# Mutational analysis of an antibody Fv against a Rhodobacterales aldolase

The target was 2,4-dihydroxyhept-2-ene-1,7-dioic acid aldolase from Rhodobacterales.

Target sequence: MLTASAYLETANGSKYLQQLCKHFAHKVPVEYDATSAKAAMPAGPATMQADENGLHMVVTAEDDATMKRAKFVFEDHLKKFAFREPFDSLDWTDGTAGEAAA

Starting Fv, numbered sequentially along each chain: VH: EVQLVQSGAEVKKPGASVKVSCKASGYTFTRHVMHWVRQAPGQGLEWIGGIVPRYGDAKYRQKFQGRVTMTADTSTSTVYMELSSLRSEDTAVYYCARLSRIRLSGYYVVVIDVWGQGTLVTVSS VL: DVQVTQSPSSLSASVGDRVTITCRSSQSLINPFFGITLSWYLHKPGKAPQLLIYEASNRASGVPDRFSGSGSGTDFTLTISSLQPEDFATYYCMQDKDDPYTFGQGTKVEIK

Backbone model:
Amino acid sequence: MLTASAYLETANGSKYLQQLCKHFAHKVPVEYDATSAKAAMPAGPATMQADENGLHMVVTAEDDATMKRAKFVFEDHLKKFAFREPFDSLDWTDGTAGEAAA
Amino acid sequence: EVQLVQSGAEVKKPGASVKVSCKASGYTFTRHVMHWVRQAPGQGLEWIGGIVPRYGDAKYRQKFQGRVTMTADTSTSTVYMELSSLRSEDTAVYYCARLSRIRLSGYYVVVIDVWGQGTLVTVSS
Amino acid sequence: DVQVTQSPSSLSASVGDRVTITCRSSQSLINPFFGITLSWYLHKPGKAPQLLIYEASNRASGVPDRFSGSGSGTDFTLTISSLQPEDFATYYCMQDKDDPYTFGQGTKVEIK
Repeated sequence: MLTASAYLETANGSKYLQQLCKHFAHKVPVEYDATSAKAAMPAGPATMQADENGLHMVVTAEDDATMKRAKFVFEDHLKKFAFREPFDSLDWTDGTAGEAAA
Repeated sequence: EVQLVQSGAEVKKPGASVKVSCKASGYTFTRHVMHWVRQAPGQGLEWIGGIVPRYGDAKYRQKFQGRVTMTADTSTSTVYMELSSLRSEDTAVYYCARLSRIRLSGYYVVVIDVWGQGTLVTVSS
Repeated sequence: DVQVTQSPSSLSASVGDRVTITCRSSQSLINPFFGITLSWYLHKPGKAPQLLIYEASNRASGVPDRFSGSGSGTDFTLTISSLQPEDFATYYCMQDKDDPYTFGQGTKVEIK
């Protein structure tokens, strides 16, 4: 499993976490509260953590092509929810395979 | 056996509201989205919206936004759909329908697989 | 909105006939995470709709071999290879790629 993480600085981390989860839950199994989330995304398990400073996102995928799609899904939806705080892209850091995202 | 059992037929006047129930059994209620679909006389099937029972998160087709409310009671495994400001064109059979997922490598197959028996709502003056 | 259009709106056929129904989408129904987002349903008056085909070509559990589906982008076909008395019904395609989820207008298959 490949892993990637990103952090969006925002006062609205909890709001965006919940908006993403509410959207994803219509097709994907999701467990969430105001500050944490686990989603069984098609590409692989994903997690989010929100605090007063922002939103931490972790995605997983089996290969590079699927990882690009996994990142895109989060970026695309987050841009739509964060329309009052526009950003061009998330700054993804690729991680060590397999450990924390499952 | 998976079953969706809906409440009985309703007769309403224009301007009233109706609340239809859908009781689920035979599966883990909170793991499946529930959709509502209707069929007016002589017409095809029309999607109304859907609800995630675990969180009560609902989405509605735009034409029903503001007139429809979907709720879920996880303690009774029951979903409700309430339609307000009824008009004669709301006369239809209303169905609840369960969404299922099959997880495959890298994707899900998503399908509506089980339907309730339908609830006739008649709106007449 | 994604529109799906069925053809024909109705047809008359005899038991044993081969029947073909088409469904055309205004957009490709391929999704890299949800596959081919097209399904087929059978509906008889007074009964609940019944899933026949999902992901364009996969038969649902308990659906006889005479039902088959094909297509992968915008053009889809449901075929009944040898029509049986219980197959006289209205058939619908449905897309669930995007909200709102939409059904074709239906194809009524009637006895000749």

All structures and binding outcomes were predictions computed from modelled interfaces, not measurements.

## Heavy-chain Y55W and light-chain Y101D

The variant combining heavy-chain Y55W and light-chain Y101D had far lower predicted affinity than the starting design, which remained the current lead. In CDR-H2, Y55 had packed against target Y32 and hydrogen-bonded to the backbone of target V30 and Y32, whereas Y101 in CDR-L3 only grazed target K27. The variant could not be placed reliably. Tryptophan lacks tyrosine's hydroxyl, a plausible cost, but the mutations were not separated.

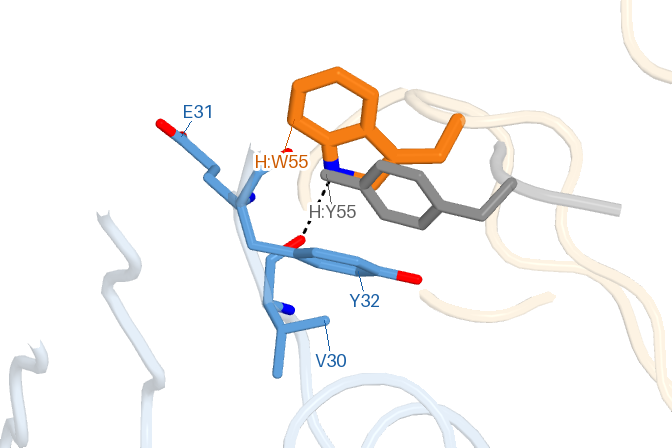
Heavy-chain Y55W near target V30, E31 and Y32, with the old side chain gray, the new one orange and target residues blue. Here and below, any dashes link polar atoms that lie close in one sampled model; a bond that most other predictions lack is treated as absent in the text.

## Heavy-chain D57N

With heavy-chain D57N installed, the Fv was predicted to be an inferior binder. D57 in CDR-H2 had rested against target K22 and hydrogen-bonded to target Y32. No dependable pose emerged, but because asparagine keeps the size and removes the charge, the result suggested that an acid was preferred beside the lysine.

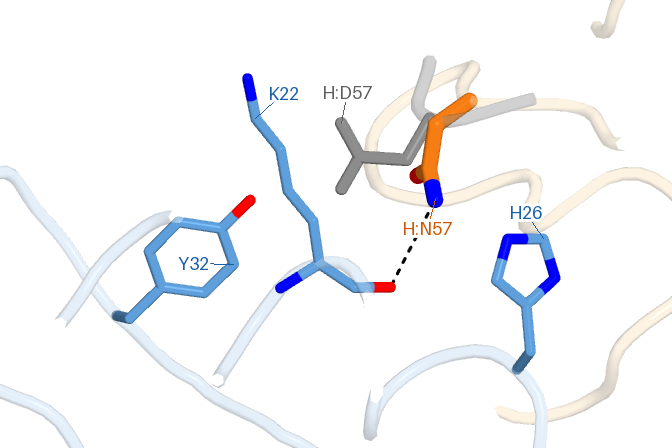
Heavy-chain D57N near target K22, H26 and Y32.

## Heavy-chain Y107D and Y108T

For the heavy-chain Y107D and Y108T variant, computed affinity declined sharply. In CDR-H3, Y107 had only brushed target P42, while Y108 lay against target V28, P29 and P42 and hydrogen-bonded to the A40 backbone. The new binding geometry was uncertain. Small polar residues may have covered this nonpolar patch poorly, though either mutation could have been responsible.

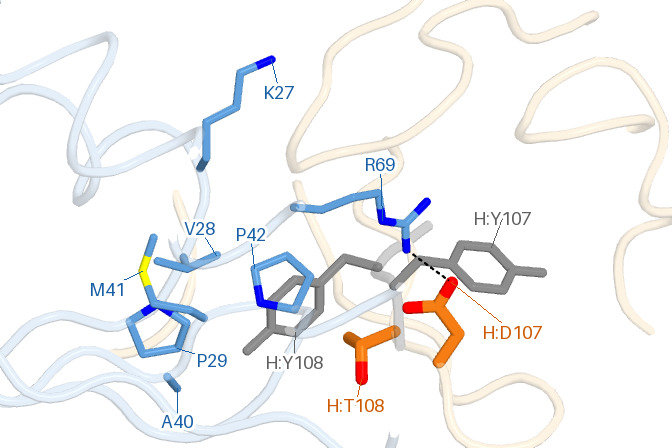
Heavy-chain Y107D and Y108T near target V28, P29, A40 and P42.

## Heavy-chain R101V and G106F

Heavy-chain R101V with G106F greatly reduced modelled target engagement relative to the current lead. In CDR-H3, R101 had contacted target V28 and P29, and G106 had lightly touched target P42 and A43. The variant had no trustworthy pose. Valine may have been too short, or phenylalanine may have crowded a loop that relied on glycine's flexibility.

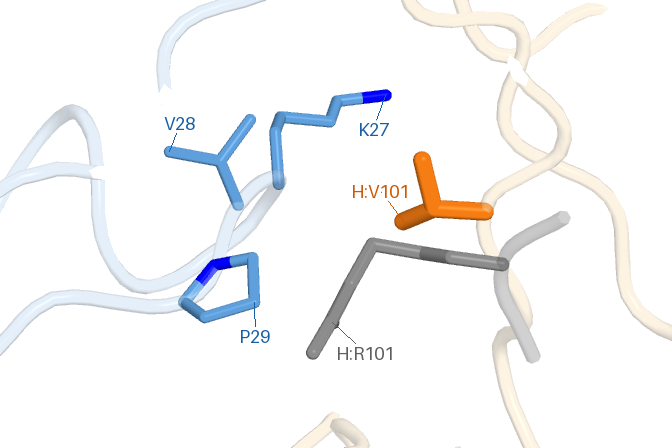
Heavy-chain R101V near target K27, V28 and P29.

## Heavy-chain D57M and G106I

The binder bearing heavy-chain D57M and G106I underperformed the current lead by a wide margin in the predictions. Methionine removed the acid beside target K22 and Y32, while isoleucine added bulk near target P42 and A43. The new contacts could not be assigned, but the loss was consistent with a preference for aspartate at 57, glycine at 106, or both.

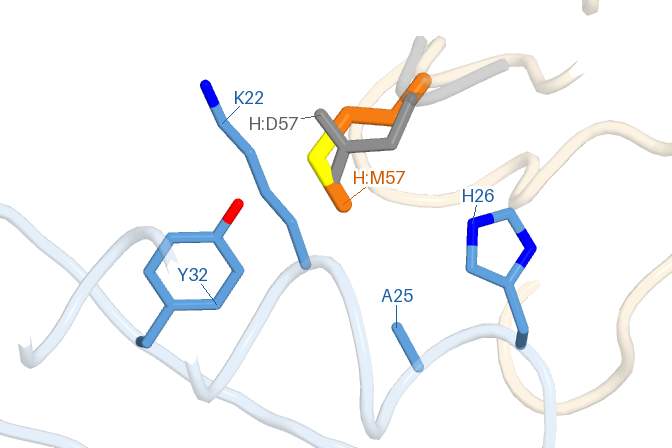
Heavy-chain D57M near target K22, A25, H26 and Y32.

## Heavy-chain R101L

Heavy-chain R101L was expected to improve binding greatly, and this variant became the current lead. Leucine packed against target V28 and P29 as arginine had, probably suiting these nonpolar residues better because it brought no charge.

Other heavy-chain contacts shifted too. R31 reached target P29, and D57 exchanged its hydrogen bond to target Y32 for a salt bridge with K22 and a hydrogen bond to H26. R103 lost its hydrogen bonds to the backbone of target M41 and P42. Some of the gain may therefore have come from the interface resettling.

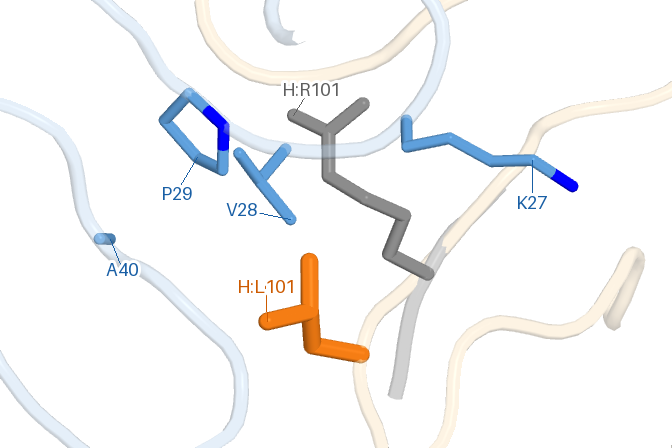
Heavy-chain R101L near target K27, V28, P29 and A40.

## Heavy-chain R31I

The heavy-chain R31I variant had lower predicted affinity than the current lead. In CDR-H1, isoleucine kept the contact with target P29 and extended it to V30 and E31, while heavy-chain H32 and D57 gained packing against target P29 and H26, respectively. However, heavy-chain R54, L101 and V110 lost their respective packing against target E31, V28 and K27. These losses apparently outweighed the gains.

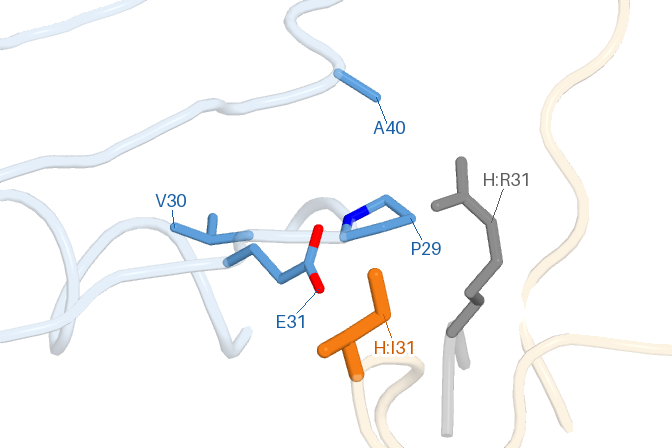
Heavy-chain R31I near target P29, V30 and E31.

## Light-chain P32Y

With light-chain P32Y installed, the Fv was predicted to be a roughly equivalent binder, and the mutation was not kept. Either residue at this CDR-L1 position contacted target F72 and hydrogen-bonded through its backbone to target R69. Tyrosine also leaned against R69, with no evident benefit.

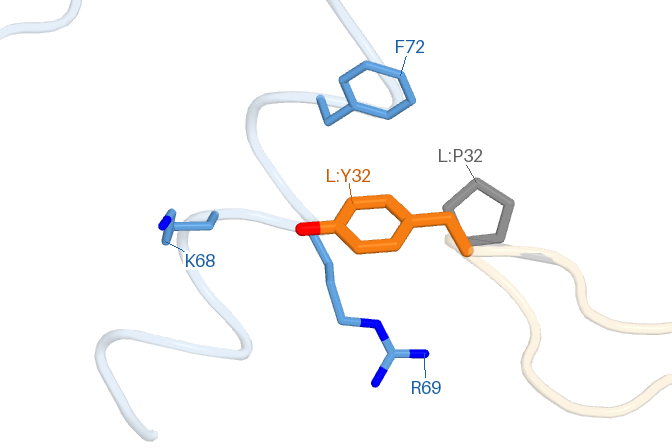
Light-chain P32Y near target K68, R69 and F72.

## Heavy-chain R54E and L101I

For the heavy-chain R54E and L101I variant, computed affinity fell steeply. R54 in CDR-H2 had formed a salt bridge with target E31, and L101 had covered target V28 and P29. No reliable pose was obtained. Glutamate could have repelled E31, and β-branched isoleucine might have fitted less well than leucine.

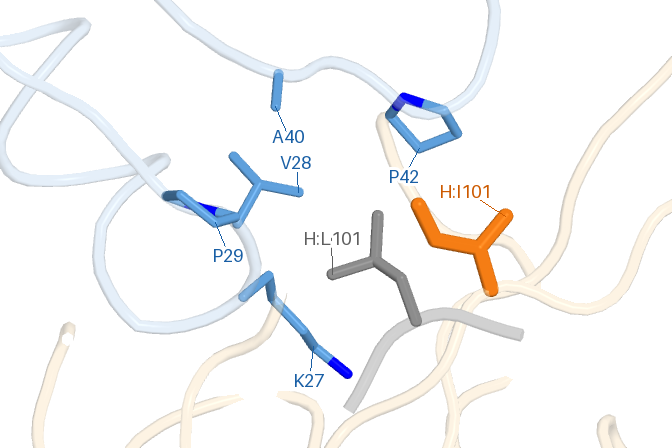
Heavy-chain L101I near target V28, P29 and P42.

## Heavy-chain R31K and Y108K

Heavy-chain R31K with Y108K left modelled engagement comparable to that of the current lead, and neither was adopted. K31 still contacted target P29, and K108 preserved the backbone-to-backbone hydrogen bond with target P42. In this lead, position 108 acted through its main chain, which may explain why the ring was dispensable.

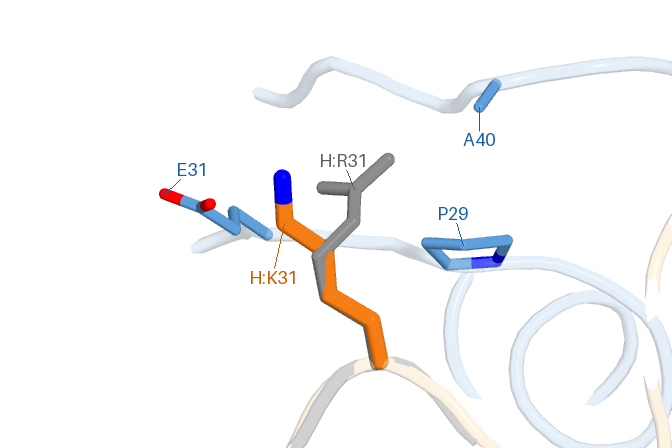
Heavy-chain R31K near target P29, E31 and A40.

## Heavy-chain R31K and Y55F

The binder bearing heavy-chain R31K and Y55F fell far short of the current lead in predicted binding. K31 stayed against target P29 and F55 against target Y32, but the hydrogen bonds to the V30 and Y32 backbone disappeared. Heavy-chain R54 also lost its salt bridge with target E31, and light-chain F33 its backbone hydrogen bond to target R69. Since R31K had been tolerated in another pairing, the missing hydroxyl was the likelier cause, although it was not tested alone.

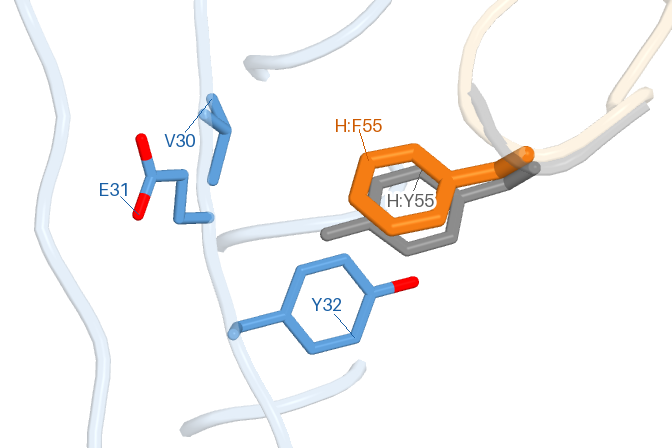
Heavy-chain Y55F near target V30, E31 and Y32.

## Heavy-chain K59S and Y108V

Heavy-chain K59S with Y108V was expected to weaken binding severely. K59 in CDR-H2 had lain against target H26, and the Y108 backbone had bonded to that of target P42. The variant's placement was uncertain. Serine may have been too short to reach H26, or β-branched valine may have distorted a backbone that accepted lysine.

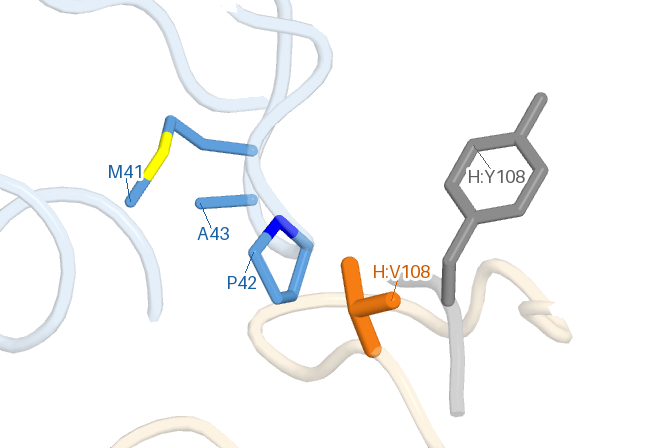
Heavy-chain Y108V, laid onto the earlier design's pose, near target M41, P42 and A43.

## Heavy-chain Y55V and L99D

The heavy-chain Y55V and L99D variant had much lower predicted affinity than the current lead. It yielded no credible pose. Valine could not supply the hydrogen bonds from Y55 to target V30 and Y32, and aspartate replaced a CDR-H3 leucine that had packed against target K27. An acid near that lysine was evidently not enough to offset the changes.

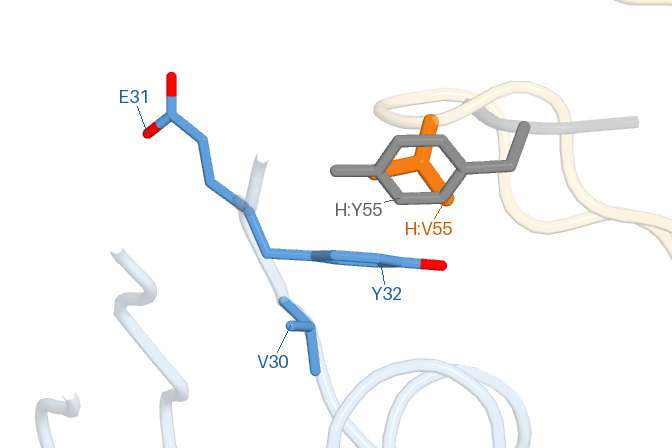
Heavy-chain Y55V near target V30, E31 and Y32.

## Heavy-chain R54H and K59H

With heavy-chain R54H and K59H installed, the Fv was predicted to be a far poorer binder. R54 had paired with target E31, and K59 had contacted target H26. Histidine is shorter and mostly neutral, so it may have failed in either role, though the complex was too uncertain to show which.

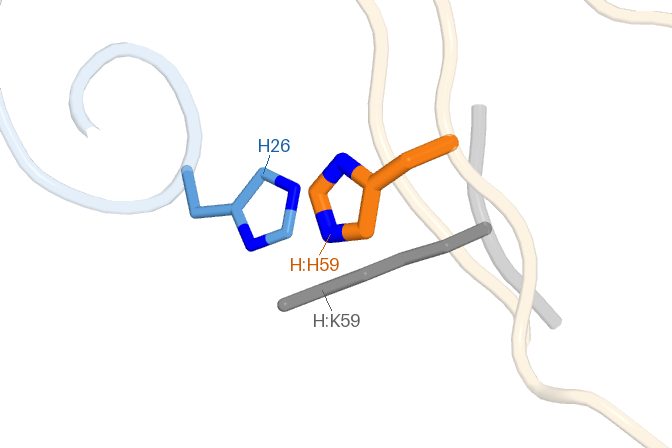
Heavy-chain K59H near target H26.

## Heavy-chain R31K and V52I

For the heavy-chain R31K and V52I variant, computed affinity dropped sharply. K31 retained target P29, and I52 in CDR-H2 contacted target A25 and H26 as valine had. However, heavy-chain D57 lost its salt bridge with target K22. The larger isoleucine may have disturbed this neighbouring pair, but its effect was not isolated.

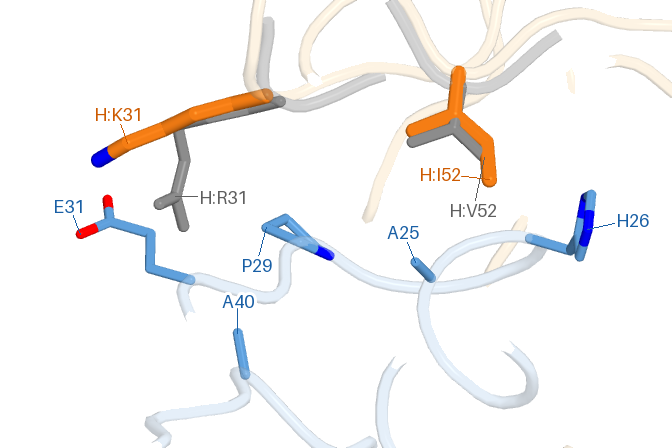
Heavy-chain V52I and R31K near target A25, H26, P29 and E31.

## Light-chain G35L and I36T

Light-chain G35L with I36T improved modelled engagement, and both mutations joined heavy-chain R101L in the current lead. In CDR-L1, G35 had scarcely reached target R69, whereas L35 packed against target P42. Position 36 made no consistent target contact before or after.

Light-chain F34 moved from target K27 to R69 and F72, while light-chain P32 and F33 lost their backbone hydrogen bonds to R69. Added nonpolar packing plausibly explained the gain, although T36 could have helped by reshaping the loop.

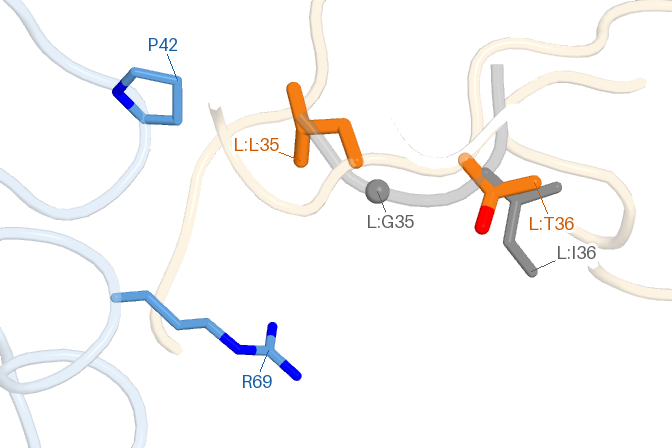
Light-chain G35L and I36T near target P42 and R69.

## Heavy-chain R31K and light-chain P32Y

The binder bearing heavy-chain R31K and light-chain P32Y performed like the current lead in the predictions and was not retained. K31 again contacted target P29. Light-chain P32 had by now settled against target H77; tyrosine kept that contact, packed against target H23 and F24, and hydrogen-bonded to H23. Light-chain F33 also reached target V28. The contacts did not explain why these additions brought no gain.

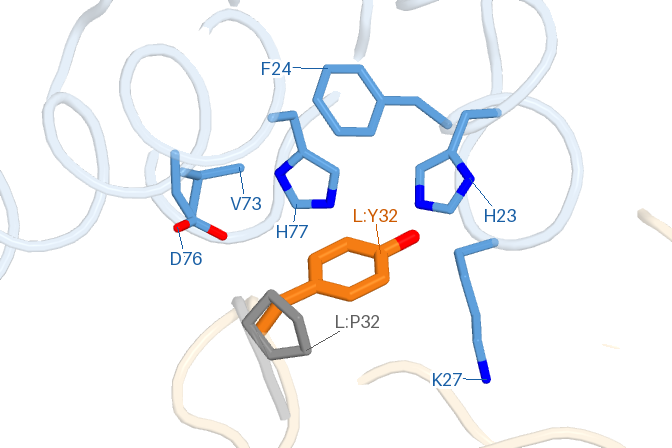
Light-chain P32Y near target H23, F24 and H77.

## Final design and target preferences

The best design carried heavy-chain R101L and light-chain G35L and I36T. It had a confidently modelled interface and was predicted to bind far better than the starting Fv.

Final sequence: VH: EVQLVQSGAEVKKPGASVKVSCKASGYTFTRHVMHWVRQAPGQGLEWIGGIVPRYGDAKYRQKFQGRVTMTADTSTSTVYMELSSLRSEDTAVYYCARLSLIRLSGYYVVVIDVWGQGTLVTVSS VL: DVQVTQSPSSLSASVGDRVTITCRSSQSLINPFFLTTLSWYLHKPGKAPQLLIYEASNRASGVPDRFSGSGSGTDFTLTISSLQPEDFATYYCMQDKDDPYTFGQGTKVEIK

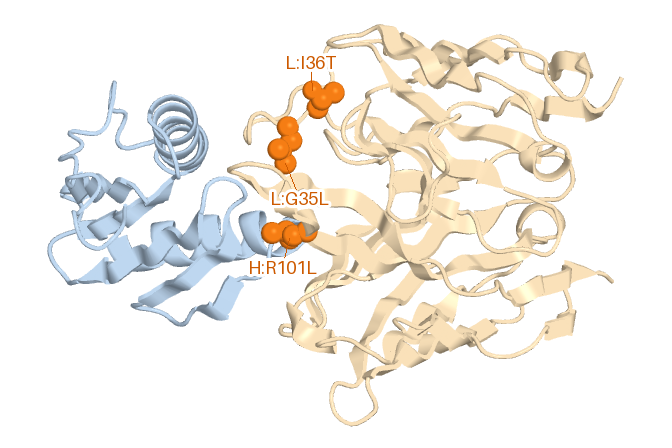
The final complex, with the target pale blue, the binder pale orange and side chains that differ from the start shown as orange spheres.

The predictions favored nonpolar cover for target V28, P29 and P42, supplied by leucines at heavy-chain 101 and light-chain 35, the latter tested only alongside light-chain T36. Nearby, light-chain F33 and F34 provided aromatic packing around target F24, F72 and V73. Target K27 was held by packing from heavy-chain L99 and V110 and hydrogen bonds from light-chain D96 and Y101.

In heavy-chain CDR-H2, they favored the original chemistry: an acid at 57 for target K22 and H26 and, on the evidence of paired mutations, tyrosine at 55 for the target V30 and Y32 backbone, arginine at 54 for target E31, and valine at 52 and lysine at 59 around target H26.

The predictions argued against neutralizing heavy-chain D57 or placing isoleucine at heavy-chain 31. Less directly, they disfavored losing the heavy-chain Y55 hydroxyl, adding bulk at heavy-chain 52 or 106, and β-branching at heavy-chain 101 or 108. Lysine at heavy-chain 31 and 108 and tyrosine at light-chain 32 appeared tolerable, but extra contacts alone did not ensure stronger predicted binding.